The target is a DUF1829 domain-containing protein from Lactobacillus, possibly a single domain of it.

Target sequence: YNNIPVGEDLSLLGKSGRNSKFDIVVGRTRKKPQQAIKVVNTPINSNIANPLFRIIDVRESQPKTEFSVIANNINSPVSSDFKSAFKNYNIPVYSWSEREQWLSKFKLAM

Starting nanobody, numbered sequentially along the chain: QVQLQESGGGLVQAGGSLRLSCAASGSSIKNILVGWYRQAPGKQREFVAISFEDDTDYAGSVKGRFTISRDNAKNTVYLQMNSLEPEDTAVYYCNVRINRVAYWGQGTQVTVSA

Structure prediction before any mutation:
């Protein structure tokens, strides 16, 4: 059913020499690049710098990997500043409450 | 087009303090990721601190001693360095990331003597 290597809590090396943990890593296929996903459970202004830097740092060392954020908006609405920050750096933000609309992007038919 | 100029480096004895400044021109630093990095002789450039507006994060080796801040009205980023140790000796670079482009200053030398 899952022909694609999928890892949870995988660390990827960034350009700064730091390892950054990603909640979900979907391996590269013939049709899709590797995908690394951070889950942010409190998607508010005081939680932008760390996840943003971590993604950008790894992206600079892994230009063929695609990055995205799953924002858990069940208990905390996604702030507009959070959305704007990640949009300005071309990092898609997917709200957990809307997962039925975007989940197929991460399920690959091989 | 975006230019960064660091200043405030120098020679200081261990335990001392320095404040670095990074003046940006050609683009506003408001709502962009800014940071400080350093490079010691013979080593790779390493992360020191980052800021997105009031939100900050630090390398473990400097947490509690260094503070990044910004003044969006002056388009300037700061690094307050306290309790300096000889291991902090390096060229310090400020950095901004706009869209997919990283811009770097020329660096300012910080030398901490025992």
């Amino acid at each position: 059913y899952n022909n694609i290597p999928v890892g949870e809590d995988l660390s990827l090396l960034g350009k700064s020499g730091r390892n950054s943990k990603f909640d979900i890593v979907v391996g590269r296929t013939r049709k899709k690049p590797q995908q690394a996903i951070k889950v942010v459970n409190t998607p508010i202004n005081s939680n932008i710098a760390n996840p943003l830097f971590r993604i950008i740092d790894v992206r600079e060392s892994q230009p063929k990997t695609e990055f995205s954020v799953i924002a858990n908006n069940i208990n905390s609405p996604v702030s507009s500043d959070f959305k704007s920050a990640f949009k300005n750096y071309n990092i898609p933000v997917y709200s957990w409450s809307e997962r039925e609309q975007w989940l197929s992007k991460f399920k690959l038919a091989m | 087009q975006v230019q960064l100029q660091e200043s405030g480096g120098g020679l200081v004895q261990a335990g001392g303090s320095l404040r670095l400044s990074c003046a940006a021109s050609g683009s506003s630093i408001k709502n962009i990721l800014v940071g400080w990095y350093r490079q010691a002789p013979g080593k790779q450039r390493e992360f020191v601190a980052i800021s997105f507006e009031d939100d900050t994060d630090y390398a473990g080796s400097v947490k509690g001693r260094f503070t990044i801040s910004r003044d969006n009205a002056k388009n300037t980023v700061y690094l307050q360095m306290n309790s300096l140790e000889p291991e902090d000796t390096a060229v310090y670079y400020c950095n901004v990331r706009i869209n997919r482009v990283a811009y770097w200053g020329q660096g300012t030398q910080v030398t901490v003597s025992a």

Every structure and binding effect described here is computed, not measured.

## Position 57

The first mutant puts glutamine in place of the binder's Asp57, a CDR2 residue that hydrogen-bonds to target Asn50. Predicted binding suffers badly, and no reliable complex emerges. Glutamine is longer and uncharged, so aspartate's reach or charge may matter. The starting design remains the baseline.

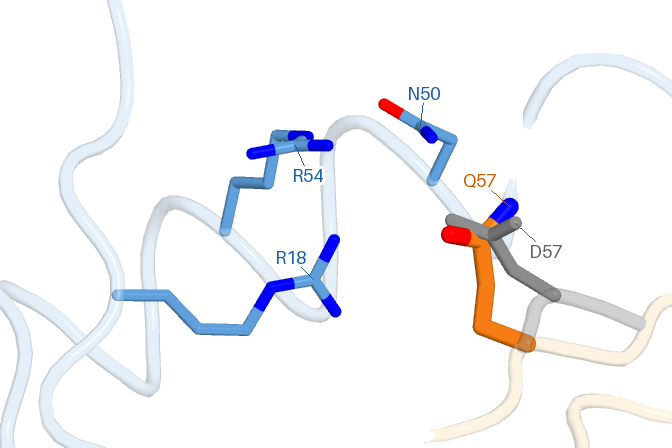
Glutamine in place of Asp57 near target Arg18, Asn50 and Arg54, with the old side chain gray, the new one orange and target residues blue. Each close-up shows one of several predicted models, with close polar atoms joined by dashes; only those that persist from model to model count as bonds in the text.

## Positions 50, 97 and 102

Three binder swaps come together: tyrosine in place of Ile50 (CDR2), lysine in place of Arg97 and serine in place of Ala102 (both CDR3). Ile50 rests on target Ala49 and Phe53, Arg97 makes a salt bridge to Glu60 and a backbone hydrogen bond to Tyr89, and Ala102 grazes Glu60.

This mutant outperforms the baseline in predicted binding and replaces it. Tyr50 and Lys97 keep the old contacts, Lys97 adds packing on target Ile56 and Glu60, and Ser102 hydrogen-bonds to Glu60. Elsewhere, binder Tyr37 meets target Ser16 and binder Asn99 bonds to Arg59, while binder Asp55 loses its backbone partners. Fuller engagement of Glu60 may help, but this comparison cannot divide the credit.

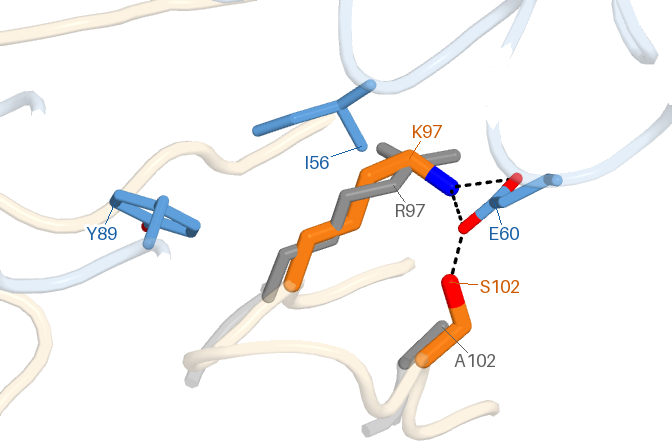
Lysine in place of Arg97 and serine in place of Ala102, with target Ile56, Glu60 and Tyr89.

## Position 99

Next is glycine in place of CDR3's Asn99, which hydrogen-bonds to target Asn90 and makes a backbone bond with Arg59. Predicted binding improves, and glycine joins the baseline. Only the Arg59 bond survives, so contacts don't explain the gain. Perhaps the loop settles more easily with less bulk.

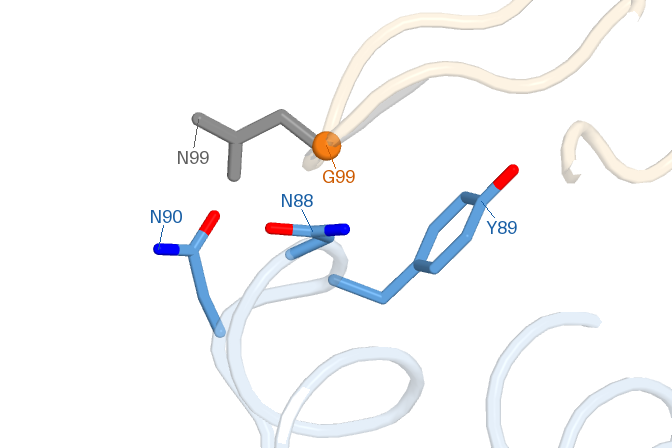
Glycine in place of Asn99, with target Asn88, Tyr89 and Asn90.

## Position 55

With glutamate in place of CDR2's Asp55, which now touches only target Ala49, the modelled complex seems about as tightly bound. Glutamate makes the same contact, and its extra length apparently finds nothing useful. Aspartate stays.

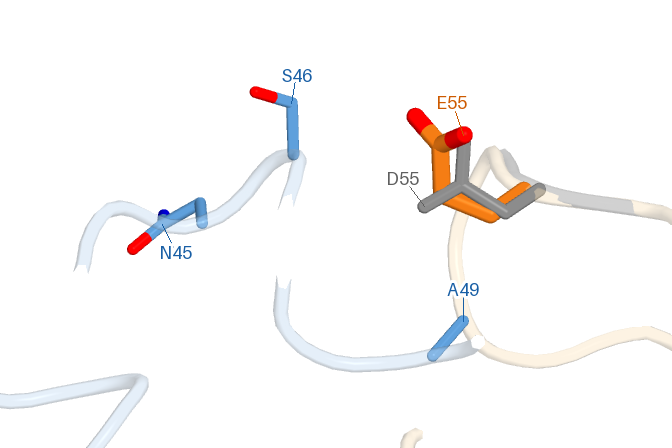
Glutamate in place of Asp55, with target Asn45, Ser46 and Ala49.

## Position 50

Here serine goes in place of the binder's Tyr50, which lies against target Phe53. The mutant is predicted to bind far worse, with no dependable pose, and is dropped. Serine is probably too small and polar to cover that ring as tyrosine or isoleucine does.

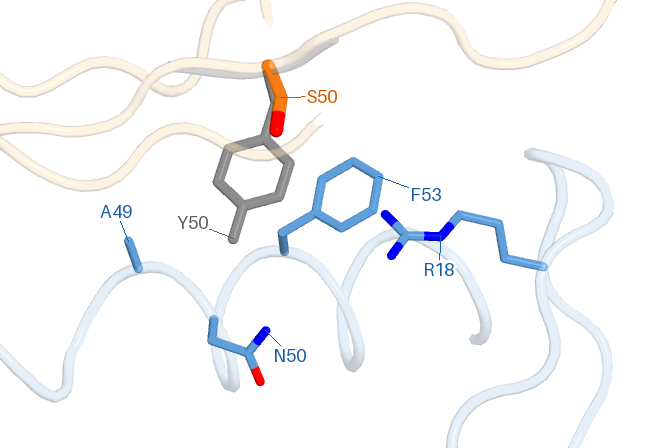
Serine in place of Tyr50, laid onto the earlier pose, with target Arg18, Ala49, Asn50 and Phe53.

## Position 97

Arginine returns in place of the binder's Lys97, which contacts target Ile56, Glu60 and Tyr89. Predicted affinity falls relative to the baseline, so lysine stays. Arginine keeps the packing, salt bridge and backbone bond, leaving the loss unexplained by contacts. Lysine's slimmer tip may simply fit better.

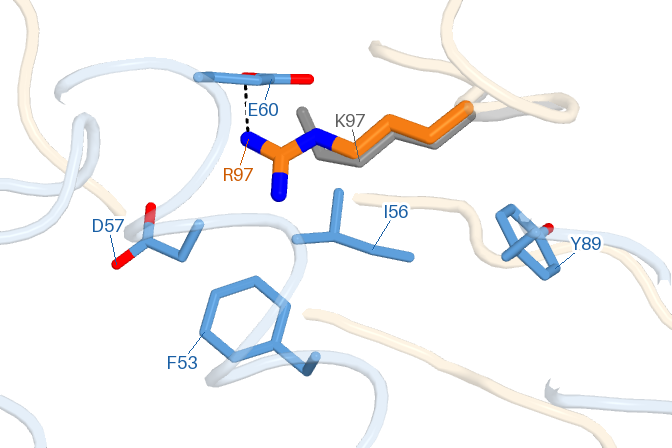
Arginine in place of Lys97, with target Phe53, Ile56, Asp57, Glu60 and Tyr89.

## Position 55 again

Asparagine in place of the binder's Asp55, next to target Ala49, neither helps nor hurts predicted binding appreciably. The contact persists, which suggests that the negative charge is dispensable. The baseline is unchanged.

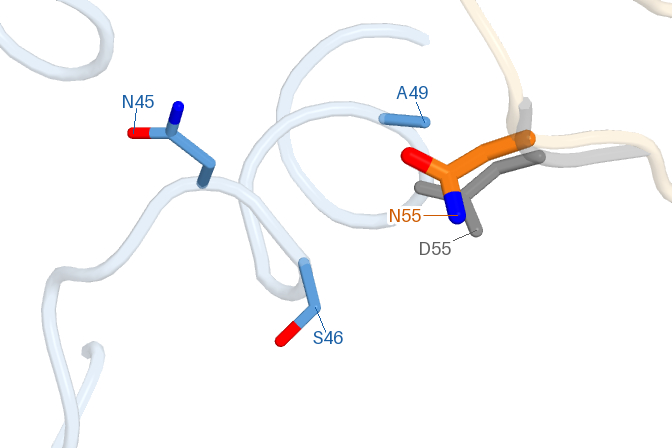
Asparagine in place of Asp55, with target Asn45, Ser46 and Ala49.

## Position 99 again

This mutant carries serine in place of the binder's Gly99, whose backbone bonds to target Arg59. It roughly matches the baseline in predicted binding, and glycine is kept. Serine holds that bond and restores one to target Asn90. A small side chain seems to fit, but the extra bond brings no evident benefit.

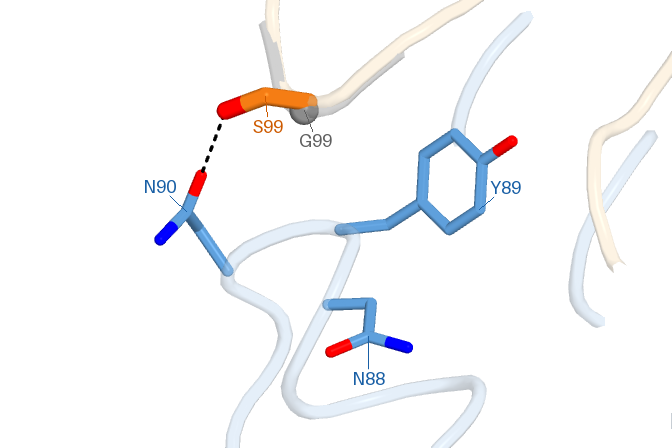
Serine in place of Gly99, with target Asn88, Tyr89 and Asn90.

## Positions 50, 99 and 100

Now the binder takes isoleucine in place of Tyr50, asparagine in place of Gly99 and glycine in place of Arg100. Tyr50 touches target Phe53, Gly99 bonds to Arg59, and Arg100 packs on Asn90 and Arg59 despite sharing the latter's charge.

Predicted binding deteriorates sharply, and none is kept. Ile50 touches target Ala49 and Phe53, and binder Asp55 regains its backbone partners, but binder Tyr37 leaves Ser16. Asn99 and Gly100 only brush target Asn88 and Glu60, respectively. CDR3 losing its hold on Arg59 may outweigh any relief from charge repulsion, though asparagine at 99 has already scored below glycine.

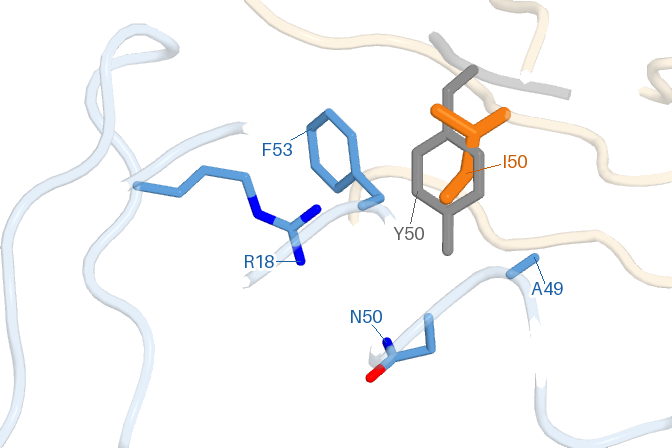
Isoleucine in place of Tyr50, with target Arg18, Ala49, Asn50 and Phe53.

## Another swap at 99

With methionine in place of the binder's Gly99, the backbone partner of target Arg59, the predicted complex seems far more loosely bound. It has no trustworthy pose and is set aside. A long side chain probably crowds a spot where glycine and serine fit.

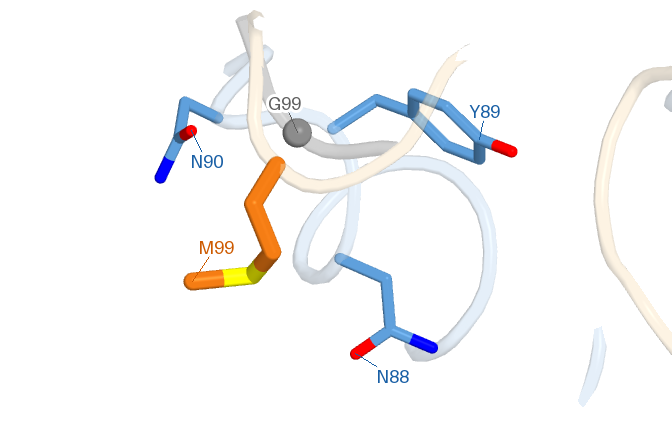
Methionine in place of Gly99, laid onto the earlier pose, with target Asn88, Tyr89 and Asn90.

## Positions 33, 52 and 98

This binder has asparagine in place of Leu33 (CDR1), proline in place of Phe52 (CDR2) and valine in place of Ile98 (CDR3). Leu33 packs on target Phe53 and makes a backbone bond with Tyr89, Phe52 covers target Ile48, Ala49 and Leu52, and Ile98 skims Tyr89.

It is predicted to bind far worse, with no convincing pose, and the baseline stands. Losing two hydrophobic side chains from the target helix is a plausible cause, and proline may distort CDR2, but no one swap can be blamed.

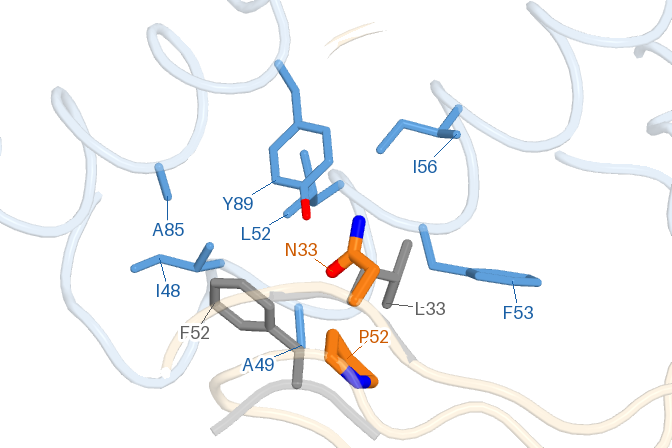
Proline in place of Phe52 and asparagine in place of Leu33, laid onto the earlier pose, with target Ile48, Ala49, Leu52, Phe53 and Tyr89.

## Another swap at 55

After tyrosine goes in place of the binder's Asp55, beside target Ala49, expected affinity is about level with the baseline. The ring also reaches target Ser46, but this position seems too peripheral for that to matter. Aspartate is retained.

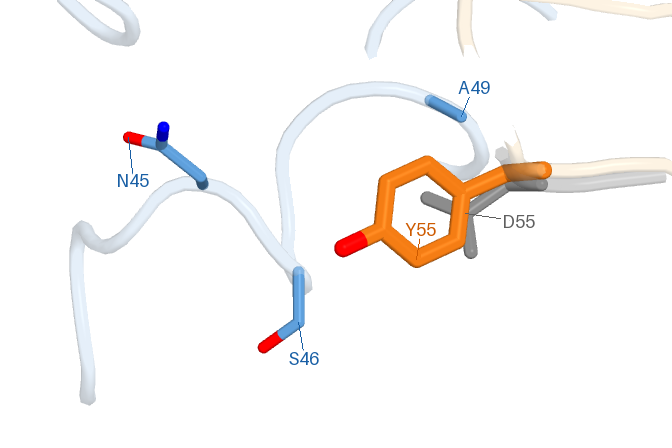
Tyrosine in place of Asp55, with target Asn45, Ser46 and Ala49.

## Positions 50, 52 and 99

The binder gets tryptophan in place of both Tyr50 and Phe52, and valine in place of Gly99. The old residues contact target Phe53, the Ile48–Ala49–Leu52 patch and Arg59, respectively.

The combination hurts predicted binding severely and is discarded. Yet those contacts all remain, Trp52 adds target Ala85, and Val99 adds Asn90. Contacts don't account for the loss. The added bulk may strain the fit, though we cannot say where.

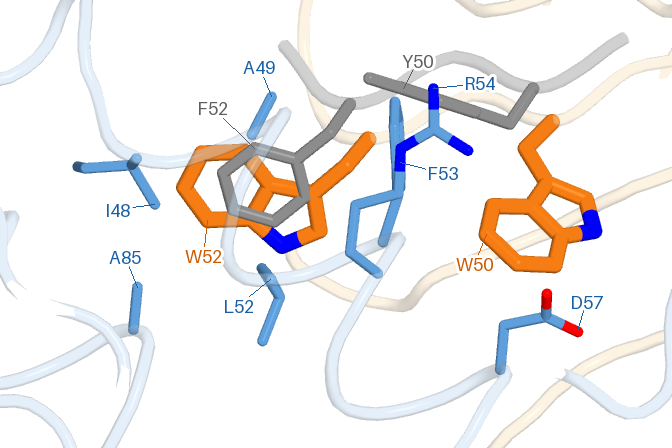
Tryptophan in place of Phe52 and Tyr50, with target Ile48, Ala49, Leu52, Phe53 and Ala85.

## Position 52

Isoleucine in place of the binder's Phe52 changes the residue covering target Ile48, Ala49 and Leu52. This mutant falls far short of the baseline in predicted binding and finds no reliable pose, so phenylalanine stays. Hydrophobicity alone seems insufficient, and the ring's reach or flat shape probably matters.

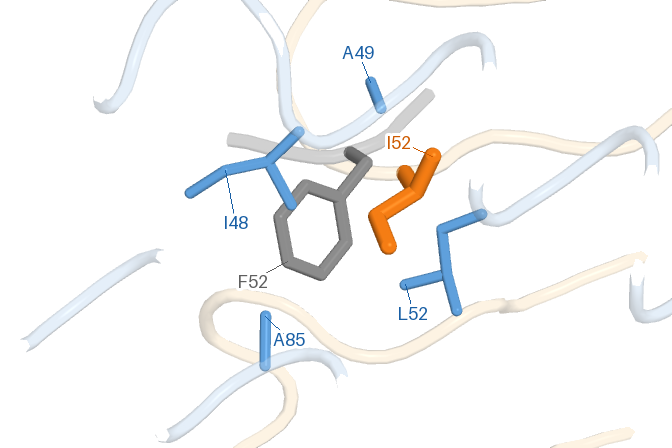
Isoleucine in place of Phe52, with target Ile48, Ala49, Leu52 and Ala85.

## Position 33

Phenylalanine goes in place of the binder's Leu33, which touches target Phe53 and makes a backbone bond with Tyr89. Predicted binding improves, making this the baseline. The bond remains, and the ring packs on target Ala49, Leu52, Phe53, Ile56 and Tyr89. Binder Phe52 and Lys97 give up Leu52 and Ile56, respectively. The ring likely fills a hydrophobic hollow that leucine only partly occupies.

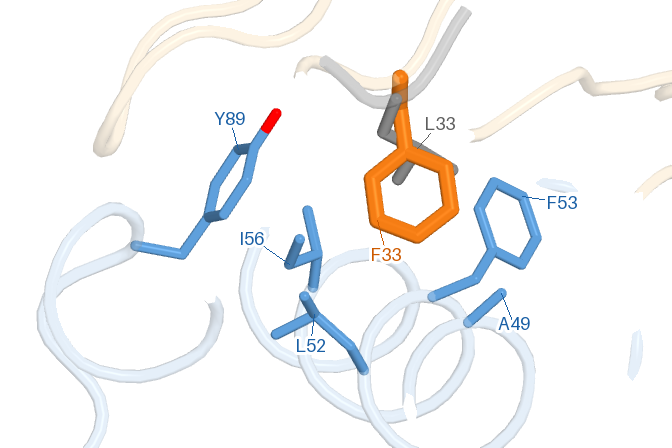
Phenylalanine in place of Leu33, with target Ala49, Leu52, Phe53, Ile56 and Tyr89.

## Position 33 again

With serine in place of the binder's Phe33, which sits in that hollow, the predicted complex seems much looser, and no credible pose is found. Serine could in principle still make the backbone bond, so lost nonpolar packing is the likelier cause. Phenylalanine stays.

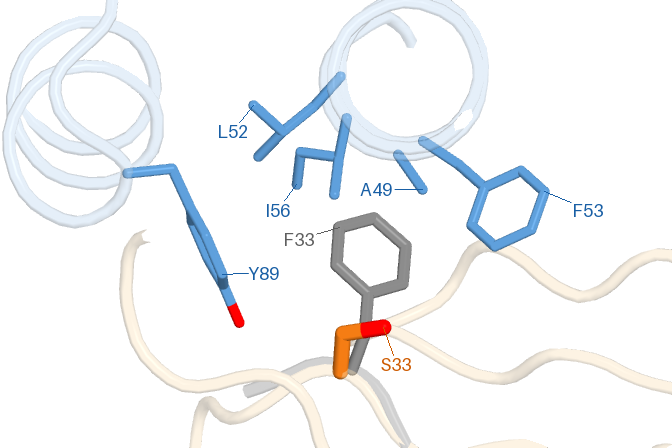
Serine in place of Phe33, laid onto the earlier pose, with target Ala49, Leu52, Phe53, Ile56 and Tyr89.

## What the target wants

The best design carries Phe33, Tyr50, Lys97, Gly99 and Ser102. It is predicted to bind far better than the starting nanobody, though its modelled interface is only moderately confident.

Final sequence: QVQLQESGGGLVQAGGSLRLSCAASGSSIKNIFVGWYRQAPGKQREFVAYSFEDDTDYAGSVKGRFTISRDNAKNTVYLQMNSLEPEDTAVYYCNVKIGRVSYWGQGTQVTVSA

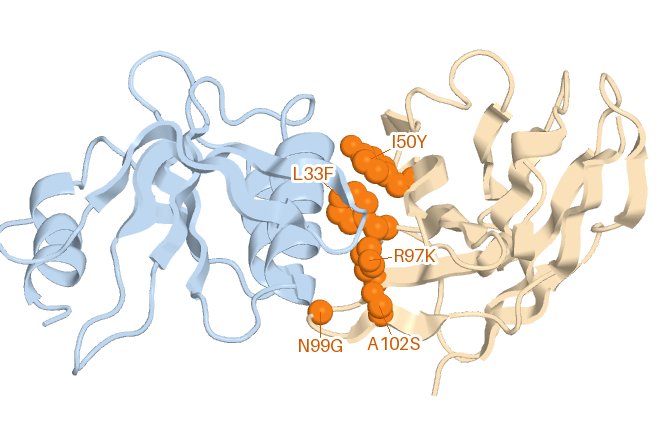
The final complex, with the target pale blue, the binder pale orange and side chains that differ from the start as orange spheres.

The predictions favor aromatic cover for the target helix running through Ile48, Ala49, Leu52, Phe53 and Ile56. Binder Phe33, Tyr50 and Phe52 supply it, with framework Phe47 and Tyr37 extending the contact to target Ser16.

Around that core, they favor binder Asp57, which pairs with target Arg18 in the final model, and lysine over arginine at 97 facing target Glu60. Binder Ser102 also bonds to Glu60, though it is never tested alone. Position 99 does best with glycine or serine, while 55 tolerates every swap tried.

They argue against serine at 33 or 50, isoleucine at 52, glutamine at 57 and a long side chain at 99. Added bulk at 50, 52 and 99 together also fares poorly, even though it makes more contacts.